Student: A phenylalanine sits on a strand of our target, ribosome-binding factor A from a Gammaproteobacteria bacterium, with aromatic rings from a 93-residue helical minibinder gathered around it. Which residue is it?

The target sequence is: MYSQDFSRSDRLSDQIRTEISAILREEVKDPRLKGLTIIKVKLSKDIKQAFIFFSAFNSFSEIKLEDVFIGLSKAKGFIRKLLGQRLKVKRIPELFFETDEINF

The starting binder is: PSPNDIRRAELQREINRLKAEFTRTVRRKRSLVDELFELIYRAKAAKARGDDAEAARLEARIDALKQEVKALTDRIWQIFERIAALNREKKAL

This is the structural model for those sequences.
């Protein structure tokens, strides 16, 4: 088993994490999404789907988790478009957002 | 229907079952995360007023809830990977 395949997937996952963090900080104005921390990204084996795990703990007293997911649903297309511009790849995975709060 | 058509239909039914479980598991996890946030807030308030007995009770509940949230998160990923594997098998028919 060549480690290069695992490195490529891990590298893309980390690059997606970094770019989505930057997009949320710099380009997304929805106040429901201001306090999110992107924790990790998991890619499907065919790289057609990406799970974006985030923490909403910093916002919980002000913004309900349901409203965070509504904001993410509305922003998903915009985020995916900008991600494609920043990654300069031909196929951008479909994005799925889910919490990762167990690391508190 | 051919044997492959029968197998394809079997795989699709299992995929649909797993998608339903995925949805239920995500919904349950999100509900528990909401509860976890509330308990953490209450435990901080109890500590601030010096109610150490209540803070300890809430922290025990927080620890138990964290374990359940972890298990649900692991299950969500397992379901996702199982669906992906079934789709690959279906495509190979």
């Amino acid at each position: 088993m060549y480690s290069q395949d695992f490195s490529r997937s891990d590298r893309l996952s980390d690059q997606i994490r970094t770019e989505i963090s930057a997009i949320l900080r710099e380009e997304v104005k929805d106040p429901r999404l201001k306090g999110l921390t992107i924790i990790k990204v998991k890619l499907s084996k065919d790289i057609k789907q990406a799970f974006i795990f985030f923490s909403a703990f910093n916002s919980f007293s002000e913004i309900k988790l349901e409203d965070v997911f509504i904001g993410l649903s509305k922003a998903k297309g915009f985020i995916r478009k900008l991600l494609g511009q920043r990654l300069k790849v031909k196929r951008i995975p479909e994005l799925f957002f889910e919490t990762d709060e167990i690391n508190f | 229907p051919s044997p492959n058509d029968i197998r394809r239909a079997e795989l699709q039914r299992e995929i649909n079952r797993l998608k339903a479980e995925f949805t239920r598991t995500v919904r349950r996890k999100r509900s528990l995360v909401d509860e976890l946030f509330e308990l953490i807030y209450r435990a901080k308030a109890a500590k601030a007023r010096g109610d150490d007995a209540e803070a300890a009770r809430l922290e025990a509940r927080i620890d138990a809830l964290k374990q359940e949230v972890k298990a649900l998160t692991d299950r969500i990923w397992q379901i996702f990977e199982r669906i992906a594997a079934l789709n690959r098998e279906k495509k190979a028919l």

Tutor: That is target Phe51, which meets binder Phe22 from the first helix and Ile76, Trp77 and Phe80 from the second. All structures and binding effects here are computed, not measured. Each mutant is compared with the template, meaning the best design so far.

Student: Is the mutant with K29I, R30K and I76V likely to gain or lose affinity?

Tutor: It is predicted to lose affinity. In the template, binder Lys29 and Arg30 form salt bridges with target Glu98, and binder Ile76 rests on target Phe51. The mutant cannot be placed reliably, so its contacts are unknown, and no single swap can be blamed.

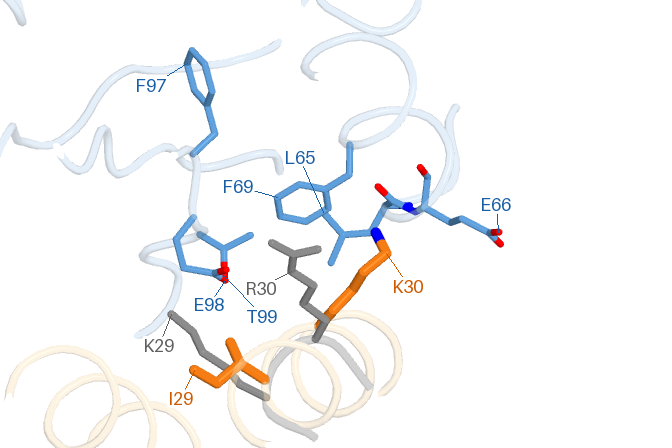
R30K and K29I are laid onto the template's pose near target Phe69, Glu98 and Thr99, with old side chains gray, new ones orange and target residues blue. In every panel, a dashed line is a polar contact in that particular model; some don't hold up in repeat predictions, and the text doesn't count them.

Student: Is K29R alone harmful or helpful?

Tutor: Harmful, the prediction says. Besides its salt bridge, binder Lys29 hydrogen-bonds to the backbone of target Thr99. Arginine keeps the charge yet yields no dependable pose, suggesting that its broader tip fits this spot less well.

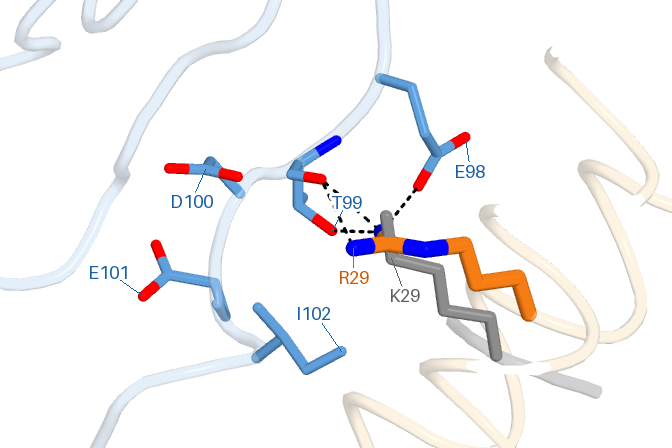
K29R is shown with target Glu98 through Ile102.

Student: Tell me what Y41D does to affinity.

Tutor: It lowers predicted affinity. Binder Tyr41 lies against target Phe60, and with aspartate the binder's placement is uncertain. A short, acidic side chain may be a poor substitute here.

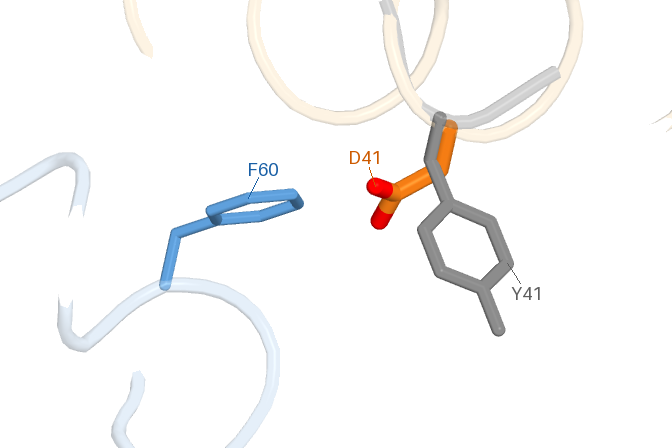
Y41D is laid onto the template's pose beside target Phe60.

Student: Does K91S do anything to binding at all?

Tutor: Yes, it strengthens modelled binding, and this mutant becomes the template. Neither lysine nor serine holds a steady target contact from this end of the second helix. Far away, binder Lys29 gains packing and a hydrogen bond with target Thr99, but nothing local explains the improvement.

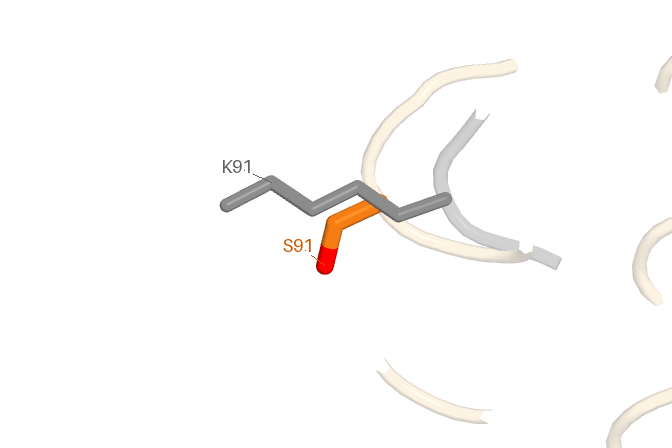
K91S is shown with no target residue near enough to draw.

Student: Would K29R with L36W gain or lose affinity?

Tutor: It is expected to lose a great deal. Binder Lys29 engages target Glu98 and Thr99, while binder Leu36 touches Phe104, the target's last residue. No trustworthy pose emerges for the mutant. K29R is already unfavorable alone, and the bulky tryptophan may add to the trouble.

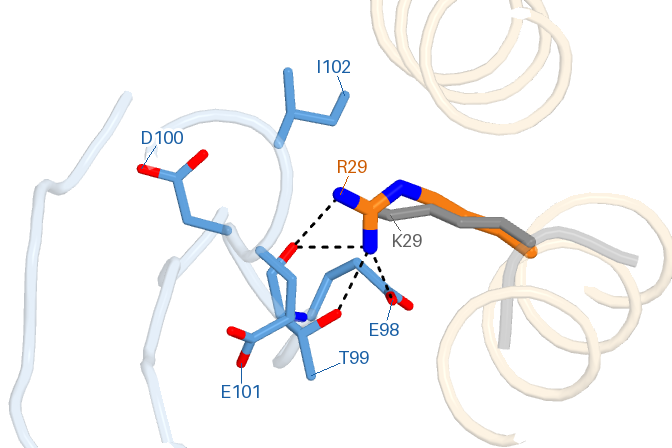
K29R appears beside target Glu98, Thr99 and their neighbors.

Student: Does L36V help or harm?

Tutor: It harms predicted binding. Valine is shorter than leucine and might reach target Phe104 less easily in this template, though the mutant's placement is too uncertain to tell.

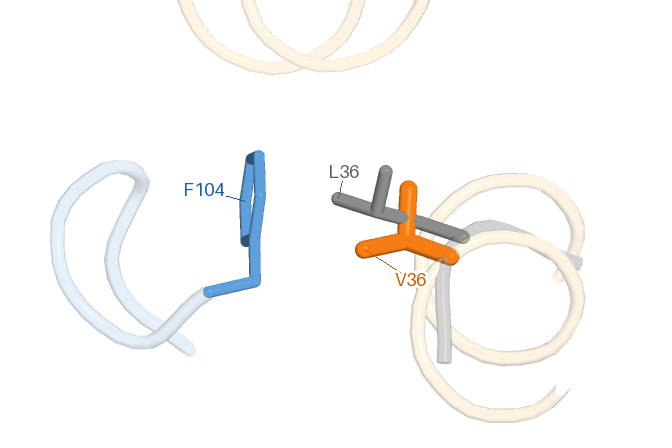
L36V is shown beside target Phe104.

Student: What do R30L, L36V and T73S together do to affinity?

Tutor: They raise computed affinity greatly, and all three enter the template. Binder Arg30 touches target Phe69 and pairs with Glu98; Leu30 gives up that salt bridge and nestles among target Leu65, Glu66, Phe69 and Thr99. Binder Val36 still reaches target Phe104. Binder Thr73 rests on target Phe53, whereas Ser73 only grazes Glu98.

The whole pose shifts, too. Binder Lys19 gains target Glu94 and Phe96, and binder Phe22 gains Phe97, while binder Lys29 loses part of its hold on Thr99. Leucine plausibly suits its largely nonpolar surroundings, but the gain belongs to the combination, which includes a swap that hurts alone.

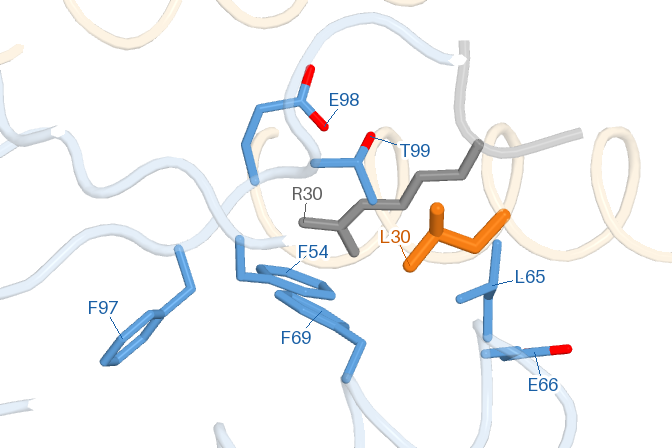
R30L is shown among target Leu65, Glu66, Phe69, Glu98 and Thr99.

Student: Do F22D, V26H and F80W affect binding at all?

Tutor: Yes, they weaken it sharply in the prediction. Binder Phe22 and Phe80 both cover target Phe51 and Phe96, and binder Val26 meets target Phe69. The mutant finds no convincing arrangement, perhaps because it brings charge, polarity and extra bulk to a hydrophobic patch.

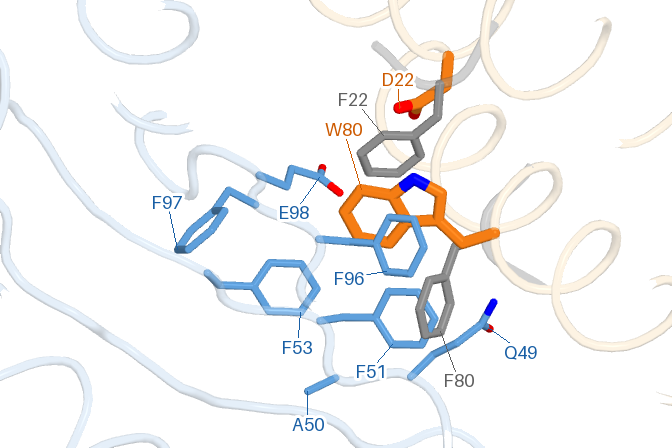
F80W and F22D are shown near target Gln49, Phe51, Phe96 and Phe97.

Student: Assess F22R, F37K and I76L: a likely gain or loss?

Tutor: A large predicted loss. Binder Phe22 and Ile76 share target Phe51, and binder Phe37 lies against target Ile102 and Phe104. The new contacts cannot be read reliably, but exchanging two rings for charged side chains probably costs nonpolar packing.

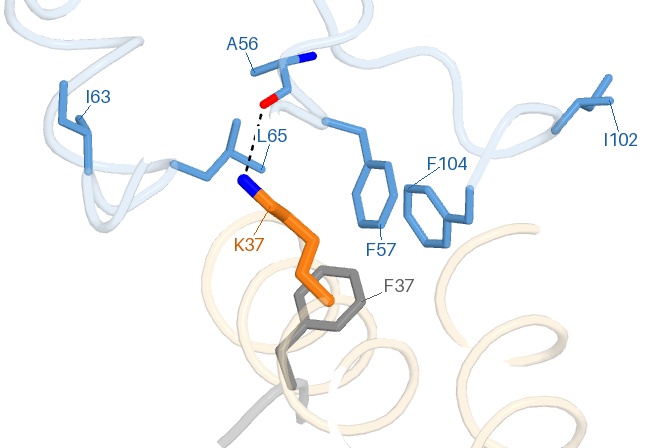
F37K is shown near target Leu65, Ile102 and Phe104.

Student: Is F80V with S91D harmful or helpful?

Tutor: Very harmful, as modelled. Binder Phe80 spans target Gln49, Ala50, Phe51 and Phe96, whereas valine reaches only Phe51. Binder Ser91 hydrogen-bonds to target Lys48 in this template; aspartate makes a salt bridge there but also approaches the like-charged target Asp46. Lost packing and repulsion could both contribute.

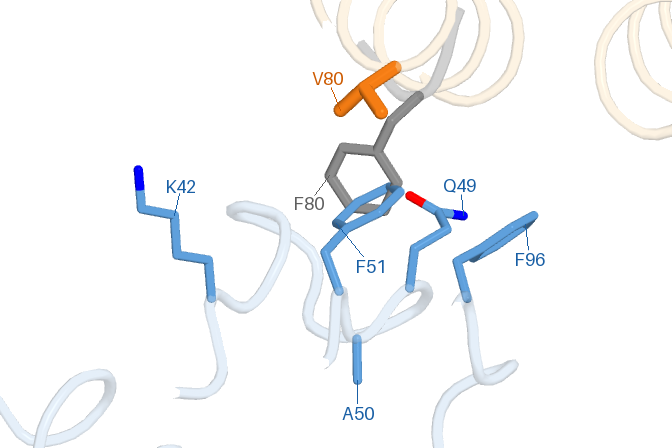
F80V is shown with target Gln49, Ala50, Phe51 and Phe96.

Student: Tell me what I40L does to affinity.

Tutor: It lowers computed affinity. Both side chains touch target Phe104, though binder Lys29 stops packing against target Glu98. The contacts offer no clear reason why moving a methyl branch matters.

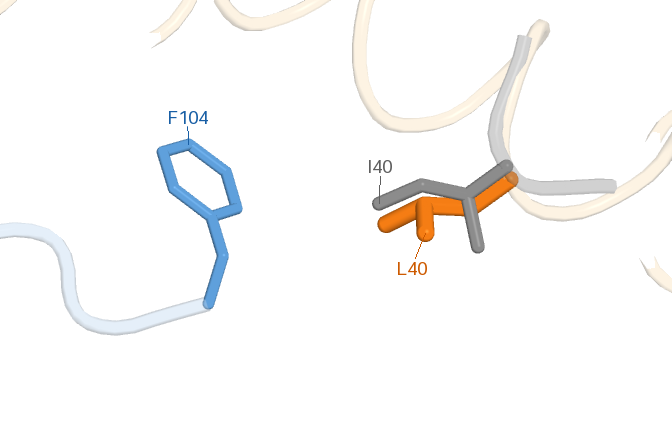
I40L is shown beside target Phe104.

Student: Do K19R, V33Y and K66F change binding?

Tutor: Yes, it is predicted to be much weaker. Binder Arg19 keeps the salt bridge to target Glu94 but loses Phe96. Binder Tyr33 adds a hydrogen bond to the backbone of target Ile102, yet binder positions 33, 36 and 66 all lose target Phe104. The larger rings may disturb the cradle around that residue.

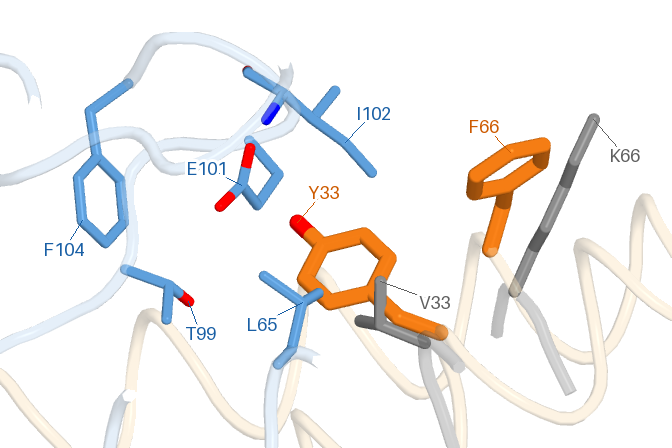
V33Y and K66F are shown near target Leu65, Ile102 and Phe104.

Student: Is V36R likely to gain or lose affinity?

Tutor: A loss is expected. Binder Val36 sits against target Phe104, while arginine finds no lasting partner, and binder Arg27 also slips off target Ile70. A nonpolar side chain seems better suited to position 36.

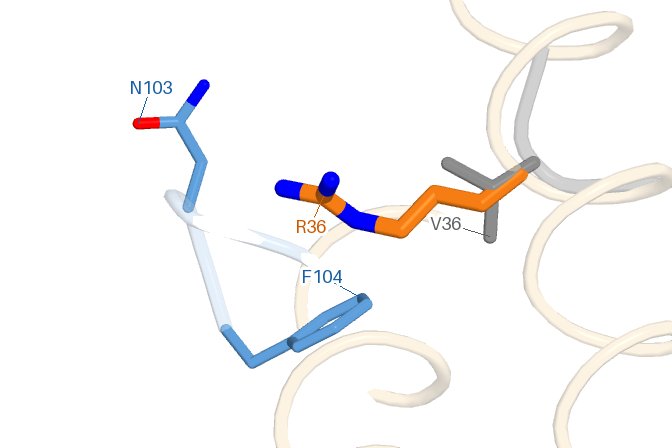
V36R is shown beside target Asn103 and Phe104.

Student: Is K19E with V36I helpful or harmful?

Tutor: Strongly harmful to predicted binding. Binder Glu19 still touches target Phe96 but loses lysine's salt bridge with Glu94, while binder Ile36 keeps target Phe104. Binder Arg27 and Lys29 shed contacts as well. Charge reversal is the likelier cause, although this pair does not isolate it.

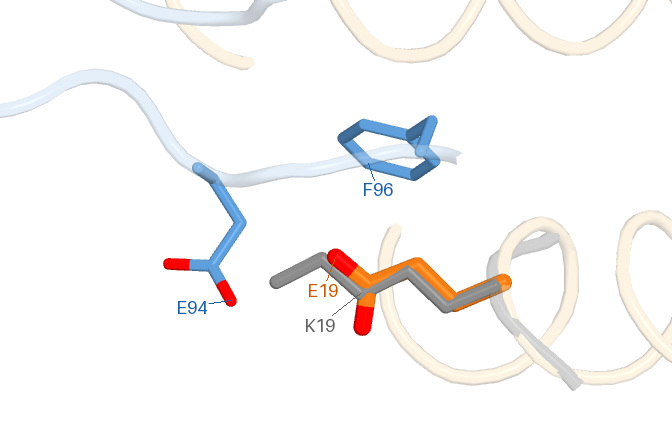
K19E is shown with target Glu94 and Phe96.

Student: What does L30K do to affinity?

Tutor: It lowers modelled affinity steeply. Binder Leu30 is tucked against target Leu65 and Phe69, and lysine leaves no credible pose. This single swap supports the idea that the pocket prefers a hydrophobic side chain to a positive one.

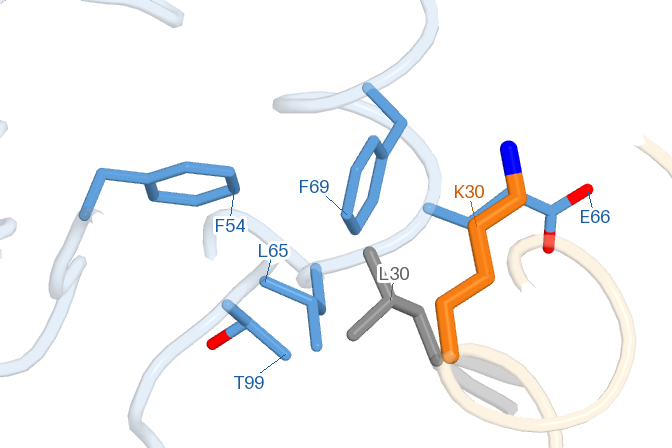
L30K is shown among target Phe54, Leu65, Glu66, Phe69 and Thr99.

Student: Does Y41K with N87V do anything to binding?

Tutor: Yes, it strengthens predicted binding, and both swaps join the template. Binder Tyr41 has no steady partner by now, whereas lysine forms a salt bridge with target Glu62. Binder Asn87 only brushes target Gln49; valine packs against both Lys48 and Gln49, and neighboring binder Arg88 gains target Lys45. Either swap, or both, may be responsible.

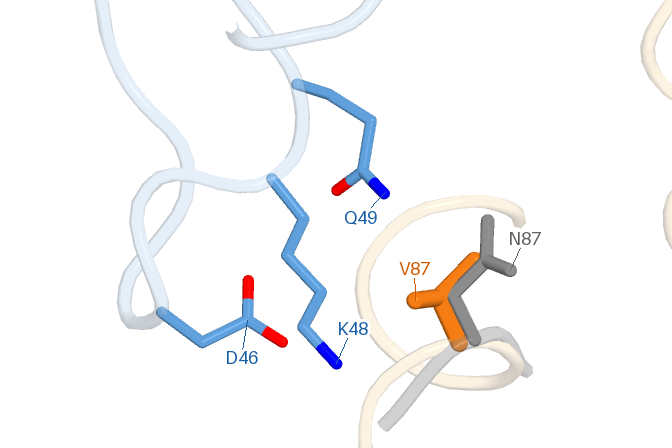
N87V is shown near target Asp46, Lys48 and Gln49.

Student: Should I expect I76F to gain or lose affinity?

Tutor: Expect a large loss. Phenylalanine touches target Phe51 and Glu98 just as binder Ile76 does, though binder Arg88 loses its packing against target Lys45. The ring may be too bulky, but the contacts alone do not explain so big a drop.

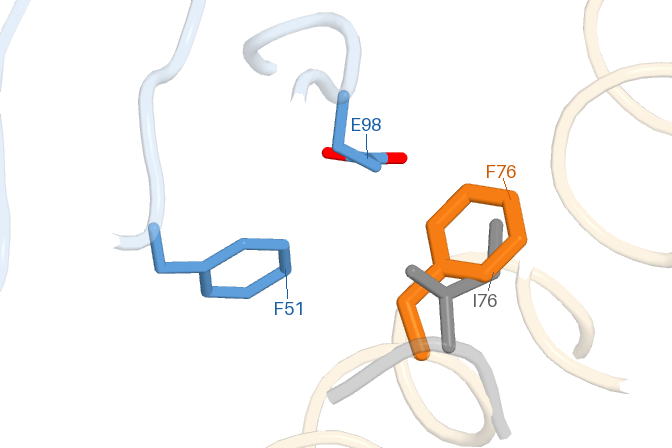
I76F is shown with target Phe51 and Glu98.

Student: Are D34N, V36I and I40L together harmful or helpful?

Tutor: Neither, by the prediction, so the template stays. Binder Asp34 hydrogen-bonds to the backbone of target Leu65 and Glu66; asparagine keeps only a contact with Lys64. Binder Ile36 and Leu40 both still meet target Phe104. Since I40L alone hurts an earlier template, something may compensate, but the contacts do not show what.

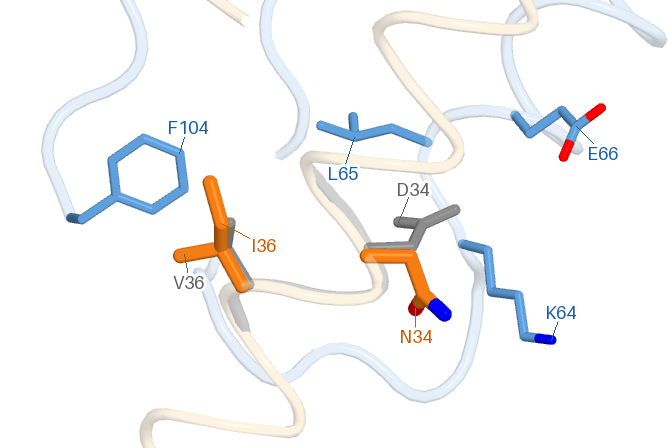
D34N and V36I are shown with target Lys64, Leu65, Glu66 and Phe104.

Student: Tell me what V26M with A84S does to affinity.

Tutor: It leaves computed affinity about unchanged, and neither swap is kept. Binder Met26 retains target Phe69 and adds Glu98, while binder Ser84 hydrogen-bonds to target Gln49, which alanine scarcely reaches. Meanwhile binder Thr23 loses target Phe69, and binder Lys29 and Ile76 stop packing against Glu98, so the changes may cancel.

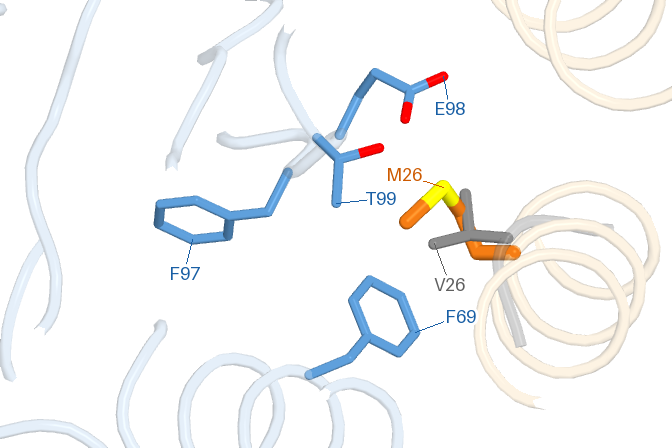
V26M is shown near target Phe69, Phe97, Glu98 and Thr99.

Student: Which design is best overall?

Tutor: The one carrying R30L, L36V, Y41K, T73S, N87V and K91S. It is predicted to bind far better than the start, and its interface is modelled with confidence.

Its sequence is: PSPNDIRRAELQREINRLKAEFTRTVRRKLSLVDEVFELIKRAKAAKARGDDAEAARLEARIDALKQEVKALSDRIWQIFERIAALVREKSAL

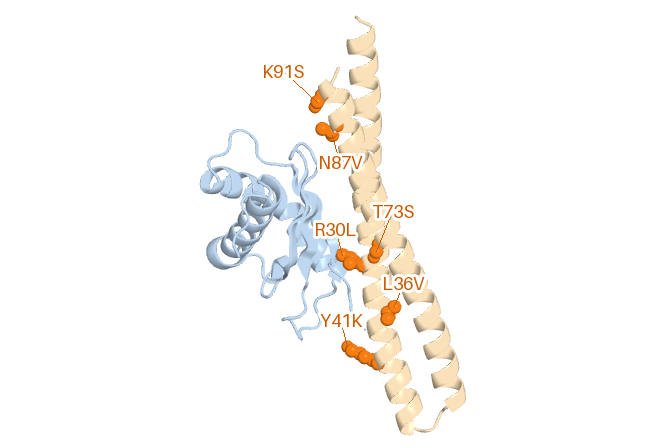
The whole final complex shows the target in pale blue and the binder in pale orange, with side chains that differ from the start as orange spheres.

Student: So what does this target want from a binder?

Tutor: The predictions favor well-fitted hydrophobic cover for its phenylalanines. On the strands, that means aromatic binder Phe22 and Phe80 over target Phe51 and Phe96, with binder Ile76 and Trp77 alongside. At the target's helix, it means leucine at binder position 30, against Leu65 and Phe69. At the tail, binder Val33, Val36, Phe37 and Ile40 surround target Phe104, though the best size at position 36 seems to depend on the other swaps.

Around those patches, the predictions favor binder lysines at 19 and 29, facing target Glu94 and Glu98. Binder Lys41, facing target Glu62, is favored together with Val87. They argue against charged side chains at binder positions 30 and 36, arginine at 29 and phenylalanine at 76. From combined swaps, and so less certainly, they also argue against replacing the rings at 22, 37 and 80, crowding the target's tail, or reversing the charge at 19.